Designing a minibinder against a bacterial fluoroacetyl-CoA-specific thioesterase-like domain-containing protein

Target sequence: MIPGLIGESEMVVKEEDLVSHLGEFDIGVLTTPRLVQLFEEAALQAIRAYIPSGQLTLGVLVKIKHLSPTPLGMKVTAHALLKEIDKNRLFFVVDAYDEVEKVAEGEHERILVPKERFLQKVEKKRTR

Starting binder: MPSVTIIVEFELLLKRDGEAYTAEVEVRVEADEDGLTRTVTLLKFGGRPVDDELLSEEEAAEVKASAGGEELAEMARENAELVLAQ

Computed backbone of the complex, before any changes:
């Protein structure tokens, strides 16, 4: 795994992806949380083939500006660039475009963790 | 230090004295072993950068309740639990 990897993800805005309220004005546009998820998907796509056996990644930071609204039915494409690796920390630059313009940009960080420790935590909850 | 941080900056319409205005806000969500913190900061009001103008408590609550603030808090809490398990 080296810096310079690029990932991409796409979605089409659906009713479940809309803001139900925006201040006092209810307009049907893409929610920021759905956009955050799309960025995480793009970052994962960039690195998925290079994650060491027995490891997985967890998102620890998302910092974005949501620059433009996107209406129901429009496609949104997100990109993630792995810009830096420091030990087990992975640093991404992200942006997104709808069919008209750039709609978001920012940063994302993930950590590589042992899958075994993660699974042990989940199993501990099951046996309670 | 927080285990998970989500910071989003976005625009929304708010109402003051019966008039709608465009606000640019930042919602910061931080989660760690001690809990979750949500902070709302006003960045622009009516298209102008803010020097010392603040959102009212009602406006801040509206931003937290709308525009995905609750969903962001849930995402941060869930991820923090996974990180802390390591």
């Amino acid at each position: 795994m080296i810096p310079g990897l690029i990932g991409e993800s796409e979605m089409v805005v659906k009713e479940e992806d809309l803001v139900s309220h925006l201040g006092e004005f209810d307009i049907g546009v893409l929610t920021t949380p759905r956009l955050v998820q799309l960025f995480e998907e793009a970052a994962l796509q960039a690195i998925r083939a290079y994650i060491p056996s027995g490891q997985l990644t967890l998102g620890v930071l998302v910092k974005i500006k949501h620059l433009s609204p996107t209406p129901l039915g429009m496609k949104v494409t997100a990109h993630a660039l792995l810009k830096e690796i420091d030990k087990n920390r992975l640093f991404f630059v992200v942006d997104a475009y709808d069919e008209v313009e750039k709609v978001a940009e920012g940063e994302h960080e993930r950590i590589l963790v042992p899958k075994e420790r993660f699974l042990q935590k989940v199993e501990k909850k099951r046996t309670r | 230090m927080p285990s998970v941080t989500i910071i989003v900056e976005f625009e929304l319409l708010l109402k003051r004295d019966g008039e709608a205005y465009t606000a640019e806000v930042e919602v910061r969500v931080e989660a760690d072993e001690d809990g979750l913190t949500r902070t709302v900061t006003l960045l622009k009001f009516g298209g102008r950068p803010v020097d010392d103008e603040l959102l009212s408590e009602e406006e801040a609550a509206e931003v937290k309740a709308s525009a995905g603030g609750e969903e962001l808090a849930e995402m941060a809490r869930e991820n923090a639990e996974l990180v802390l398990a390591q």

All structures and changes in binding described here are predictions, and none has been measured.

1. P2E+S66A+N79E is predicted to improve binding over the starting design. Binder Pro2 makes no steady contact, whereas Glu2 forms a salt bridge with target Arg89. Ala66 gains a faint touch on target Val19 and Leu22. In the binder's second helix, Glu79 keeps Asn79's hydrogen bond to the target's Gly59 backbone and adds packing there, although it sits near the like-charged Glu40. Binder Ala20 loses target Phe25. The salt bridge is a plausible source of the gain, but no change is isolated. This variant becomes the template.

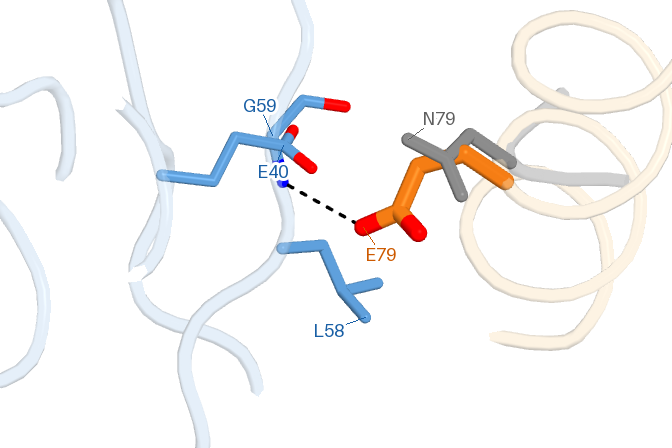
N79E near target Glu40, Leu58 and Gly59, with the old side chain gray, the new one orange and target residues blue. Only one of the repeated predictions is pictured each time, with dashes for its possible hydrogen bonds; the discussion ignores those that don't recur across predictions.

2. E2M+F10A+A85F comes out far behind the template in the prediction. Uncharged Met2 gives up the salt bridge to target Arg89 and only grazes Val60 and Ile111. Ala10, in the binder's first strand, stays marginal to the interface, and Phe85 meets target Lys121 just as alanine does. Binder Lys15 gains target Phe25. The lost charge pair may matter, as may removing an aromatic ring that could support the binder's fold.

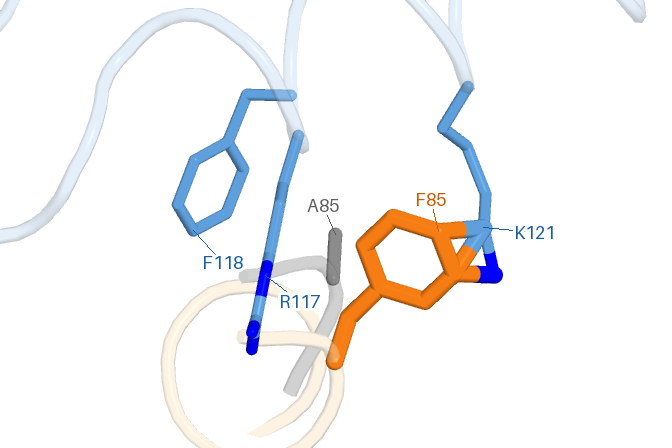
A85F with target Arg117, Phe118 and Lys121.

3. With V8Q+E79Y, binding is predicted to be severely impaired, and the binder cannot be placed reliably. In the template, its Val8 rests against target Thr32 and Ile64, a snug role for which the longer, polar glutamine seems poorly suited. Tyr79 brings a bulky ring to where glutamate bonds to the target's Gly59 backbone. Either could be responsible.

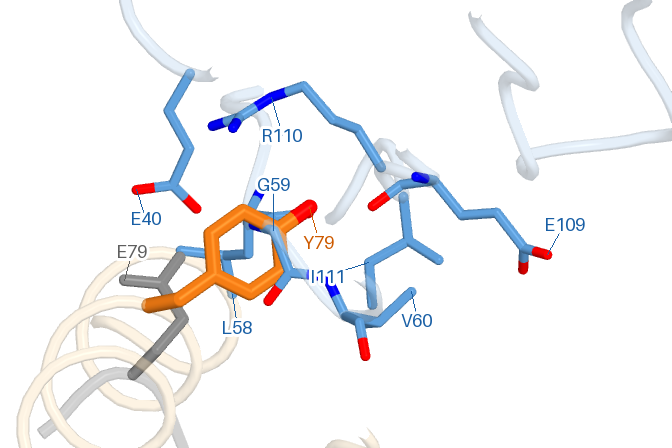
E79Y laid onto the template's pose, with target Glu40, Leu58, Gly59, Val60, Glu109, Arg110 and Ile111.

4. E9A+M75K also falls far behind in the prediction, with no dependable pose. Binder Glu9 pairs through its backbone with target Ile64 and His66 and lies against Lys65. Alanine could keep those bonds but offers little side chain. Binder Met75 covers target Pro33, Val36 and Gln37, so lysine would put a charge on a largely nonpolar patch, which is probably costly.

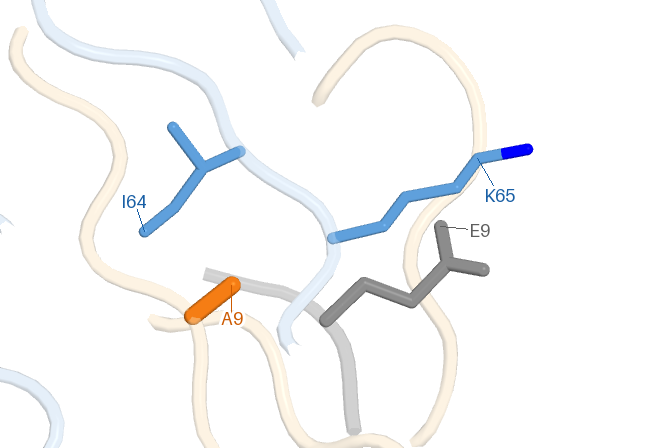
E9A on the template's pose, beside target Ile64 and Lys65.

5. E71T+L84V is predicted to impair binding sharply, leaving the binder's position uncertain. Both sites are in its second helix, where Glu71 leans on target Pro33 and Leu84 just brushes Lys121. Threonine and valine are both shorter and branch at the beta carbon, which helices tolerate poorly. A weakened helix may therefore matter as much as any lost contact.

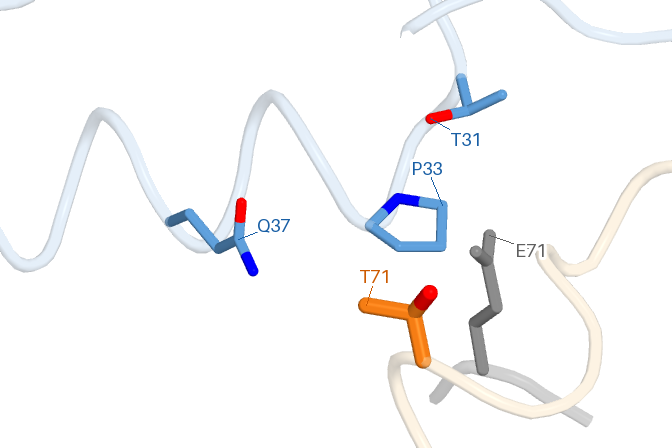
E71T with target Thr31, Pro33 and Gln37.

6. The prediction puts A67M+L82A far behind and yields no trustworthy complex. Binder Ala67, at the end of the first helix, only skims target Thr31 and Pro33, and methionine may not fit there. Binder Leu82 nestles against target Leu58 and Phe118. Cutting it to alanine would remove most of that hydrophobic contact, making it the more obvious suspect.

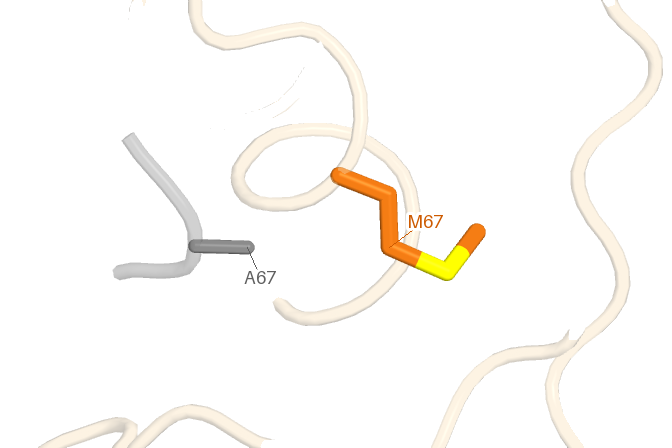
A67M laid onto the template's pose, with no target residue near enough to be drawn.

7. S3A+F10Y is predicted to impair binding. Binder position 3 touches target Val60 lightly as either serine or alanine. Tyr10 makes fuller contact with target His66 than phenylalanine does, and binder Val83 gains target Val60. However, binder Glu2 loses its salt bridge to Arg89, perhaps because the neighboring change alters the loop. The extra packing does not appear to compensate.

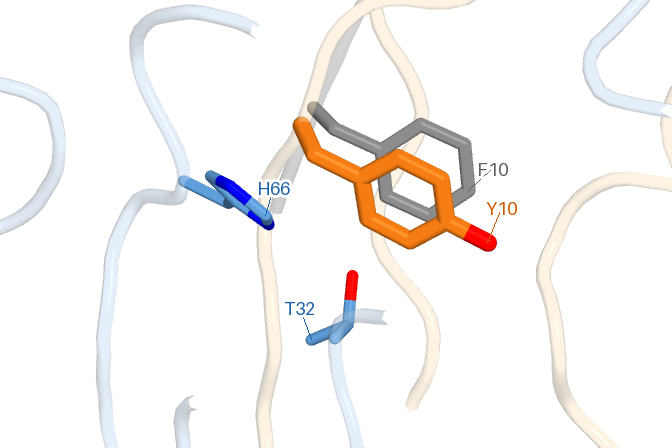
F10Y beside target Thr32 and His66.

8. E2D+E79D+L82T comes out a long way behind in the prediction. Aspartate keeps glutamate's charge but is one carbon shorter. Binder Asp2 no longer pairs with target Arg89, while Asp79 loses both the hydrogen bond and the packing at Gly59 yet remains near the repelling Glu40. Thr82 still meets target Leu58 and Phe118, though with a smaller, more polar side chain. Reach seems to matter as well as charge.

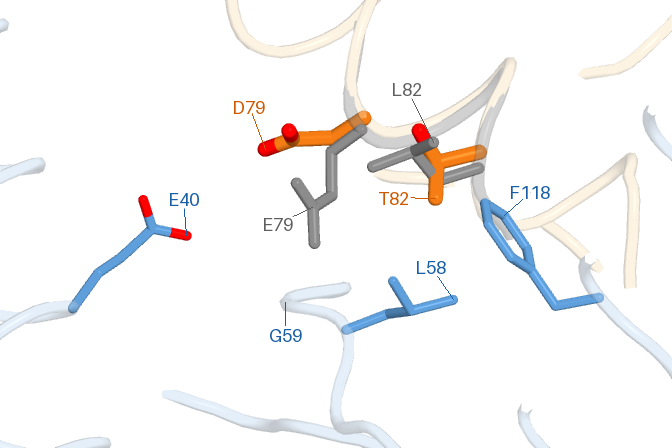
E79D and L82T with target Glu40, Leu58, Gly59 and Phe118.

9. For F10Y+E71K+A85V, the prediction is impaired binding. Binder Tyr10 only grazes target Thr32 and His66, Lys71 keeps the contact with Pro33, and Val85 keeps the one with Lys121. Binder Lys15 also picks up target Phe25. With so little altered, the contacts do not explain the decline.

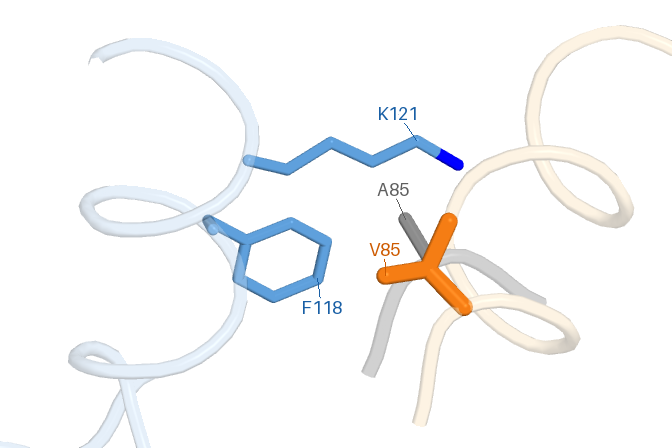
A85V next to target Phe118 and Lys121.

10. E2D+I7V+F10I is predicted to impair binding greatly, and no reliable pose emerges. Asp2 again shortens the binder side chain that reaches target Arg89. Binder Ile7 bonds through its backbone to target Val62 and Ile64 and lies along Lys63. Valine suits a strand but offers less surface, and Ile10 removes the ring near target His66. Their separate effects are unknown.

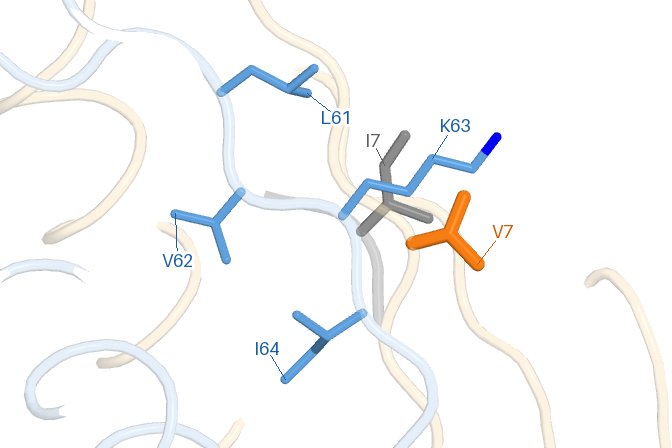
I7V on the template's pose, with target Leu61, Val62, Lys63 and Ile64.

11. E2G+E9K+M75L lands far behind in the prediction, without a credible placement. Glycine cannot form the binder's salt bridge with target Arg89. Lys9 would set a positive charge beside target Lys65, where the template has a negative one. Leu75 stays hydrophobic, but its branched shape may fit target Pro33 and Val36 less well than flexible methionine.

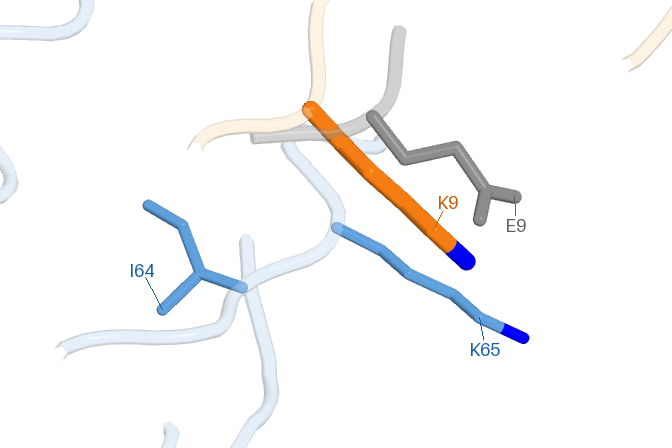
E9K laid onto the template's pose, near target Ile64 and Lys65.

12. A large impairment of binding is predicted for E2A+E71A, whose pose is likewise uncertain. The binder loses both the carboxylate that pairs with target Arg89 and most of the side chain resting on Pro33. Alanine favors helices, so poor helix propensity at position 71 is an unlikely explanation here. Lost side-chain contacts fit better.

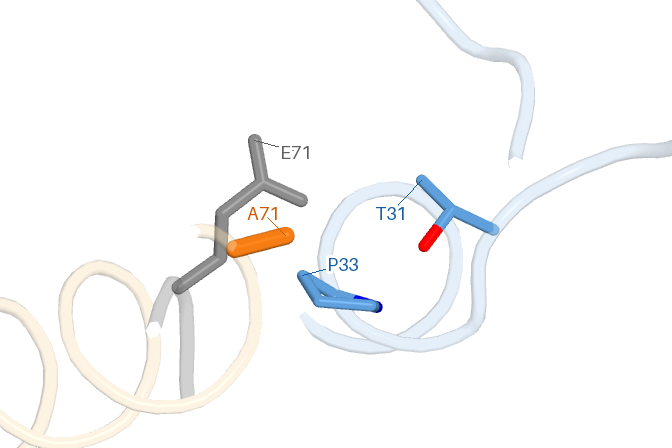
E71A on the template's pose, with target Thr31 and Pro33.

13. I7L+L72I comes out far behind in the prediction, with no convincing docked arrangement. Binder Ile7 lies in the pairing strand against target Lys63, and Leu72 lies in the second helix against Pro33. The swaps preserve size and hydrophobicity but move the branch point. Isoleucine generally prefers strands and leucine helices, so both may be working against the local structure.

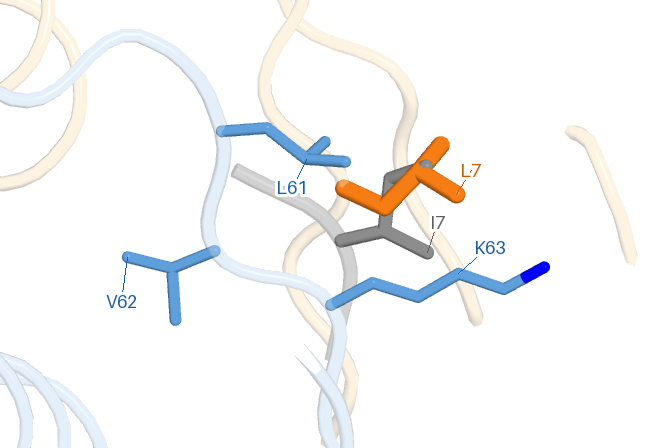
I7L laid onto the template's pose, with target Leu61, Val62 and Lys63.

14. A66G+V83I is predicted to impair binding heavily. Binder Ile83 adds target Ile111 to valine's contact with Leu58, and Gly66 remains peripheral, near Val19 and His21. Elsewhere, binder Phe10, Leu13 and Ala20 gain target His66, Ile27 and Phe25, respectively, but Met75 slips off Pro33. Glycine may loosen the first helix, or the larger Ile83 may nudge the second. The added contacts bring no net benefit.

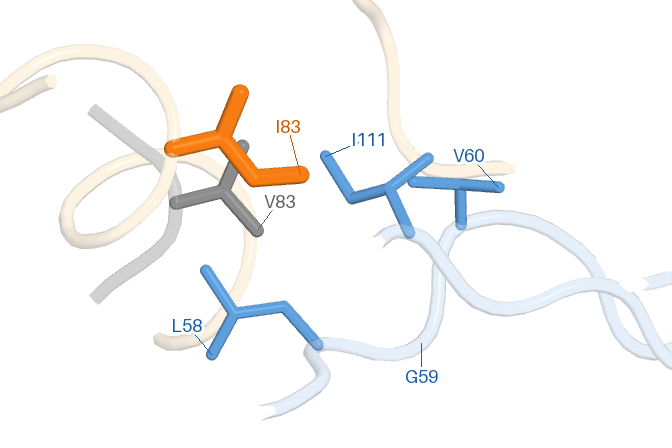
V83I with target Leu58, Gly59, Val60 and Ile111.

15. E9I+G68A falls behind the template in the prediction. Binder Ile9 retains the backbone bonds to target Ile64 and His66 and the packing against Lys65. Ala68 sits more firmly on target Pro33 than glycine does, binder Glu24 forms a salt bridge with target Lys65, and binder Val83 gains Val60. These contacts do not account for the result, though the loop may need glycine's flexibility.

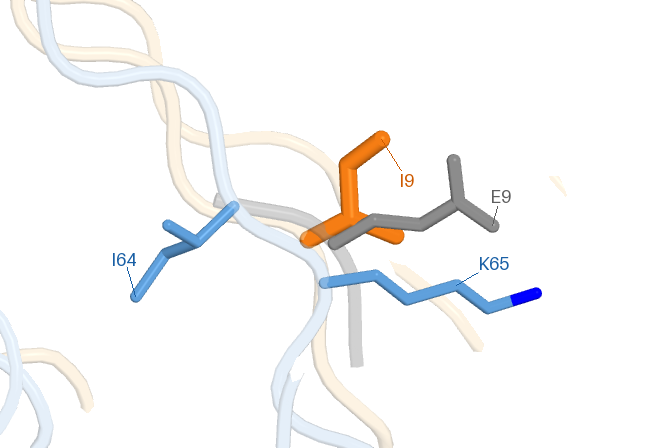
E9I beside target Ile64 and Lys65.

16. V29I+G46N is predicted to improve binding. Position 29 is in the binder's second strand and position 46 is in a loop, and neither has a steady target contact before or after. The benefit is presumably indirect, perhaps through better internal packing or a less floppy loop, and cannot be assigned to either change. This variant becomes the template.

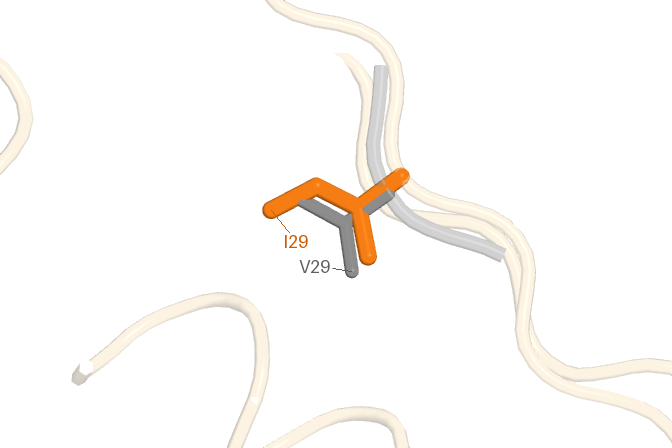
V29I, with no target residue close enough to be drawn.

17. M1S+A31V+V63A comes out far behind the new template in the prediction. These binder positions, at the N-terminus, in the second strand and in the first helix, make no steady target contact in either form. Even so, the pose shifts and binder Gln86 loses its backbone hydrogen bond to target Arg117. Altered packing within the binder may be changing how it presents its surface.

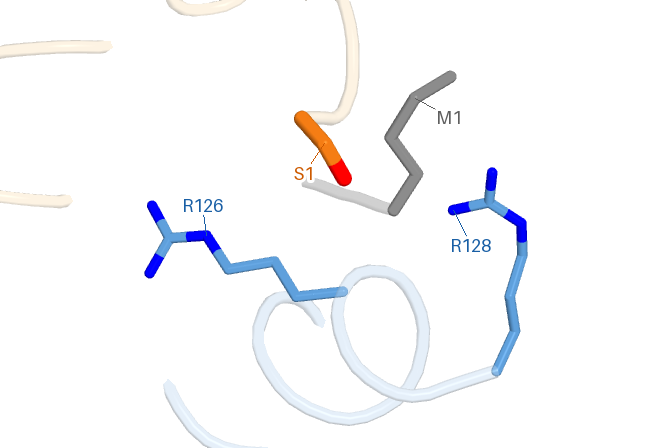
M1S with the old binder laid onto the new pose, showing target Arg126 and Arg128.

The best design overall is variant 16, which carries P2E+V29I+G46N+S66A+N79E. It comes out ahead of the starting design in the prediction, and its interface is modelled with confidence.

Final binder: MESVTIIVEFELLLKRDGEAYTAEVEVRIEADEDGLTRTVTLLKFNGRPVDDELLSEEEAAEVKAAAGGEELAEMAREEAELVLAQ

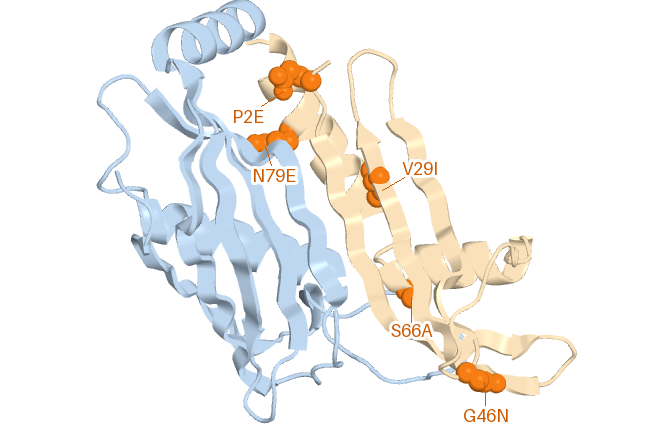
The whole final complex, with the target pale blue, the binder pale orange and side chains that differ from the start as orange spheres.

What the predictions favor against this target is, first, a strand that pairs with the target's own. Binder Thr5, Ile7 and Glu9 make backbone hydrogen bonds along target Val60, Val62, Ile64 and His66, while their side chains lie against Leu61, Lys63 and Lys65. The preferred pattern keeps beta-branched residues at 5 and 7, a compact nonpolar Val8 against target Thr32 and Ile64, and glutamate at 9. At one end, Glu2 has the length and charge to pair with target Arg89. At the other, Leu13 and Lys15 meet target Glu24, with Leu13 also contacting Phe25.

The predictions also favor a helix with nonpolar side chains at 72, 75, 82 and 83. Leu72 and Met75, helped by the long side chain of Glu71, cover the target's Pro33 and Val36 patch. Leu82 and Val83 cover target Leu58, Val60 and Phe118. Position 79 appears to need a side chain that can hydrogen bond to the Gly59 backbone, as asparagine and glutamate do. Toward the end of the helix, Glu81 pairs with target Lys125, a small Ala85 suffices against Lys121, and Gln86 contacts Val113 and Arg117.

The predictions argue against shortening or neutralizing Glu2, putting aspartate or a bulky ring at 79, shrinking or adding polarity to the hydrophobic contacts, and placing glycine or new beta-branched residues in the helices. Every variant combines changes, so these preferences remain inferences. Extra contacts alone do not ensure better predicted binding, and changes away from the interface can move it in either direction.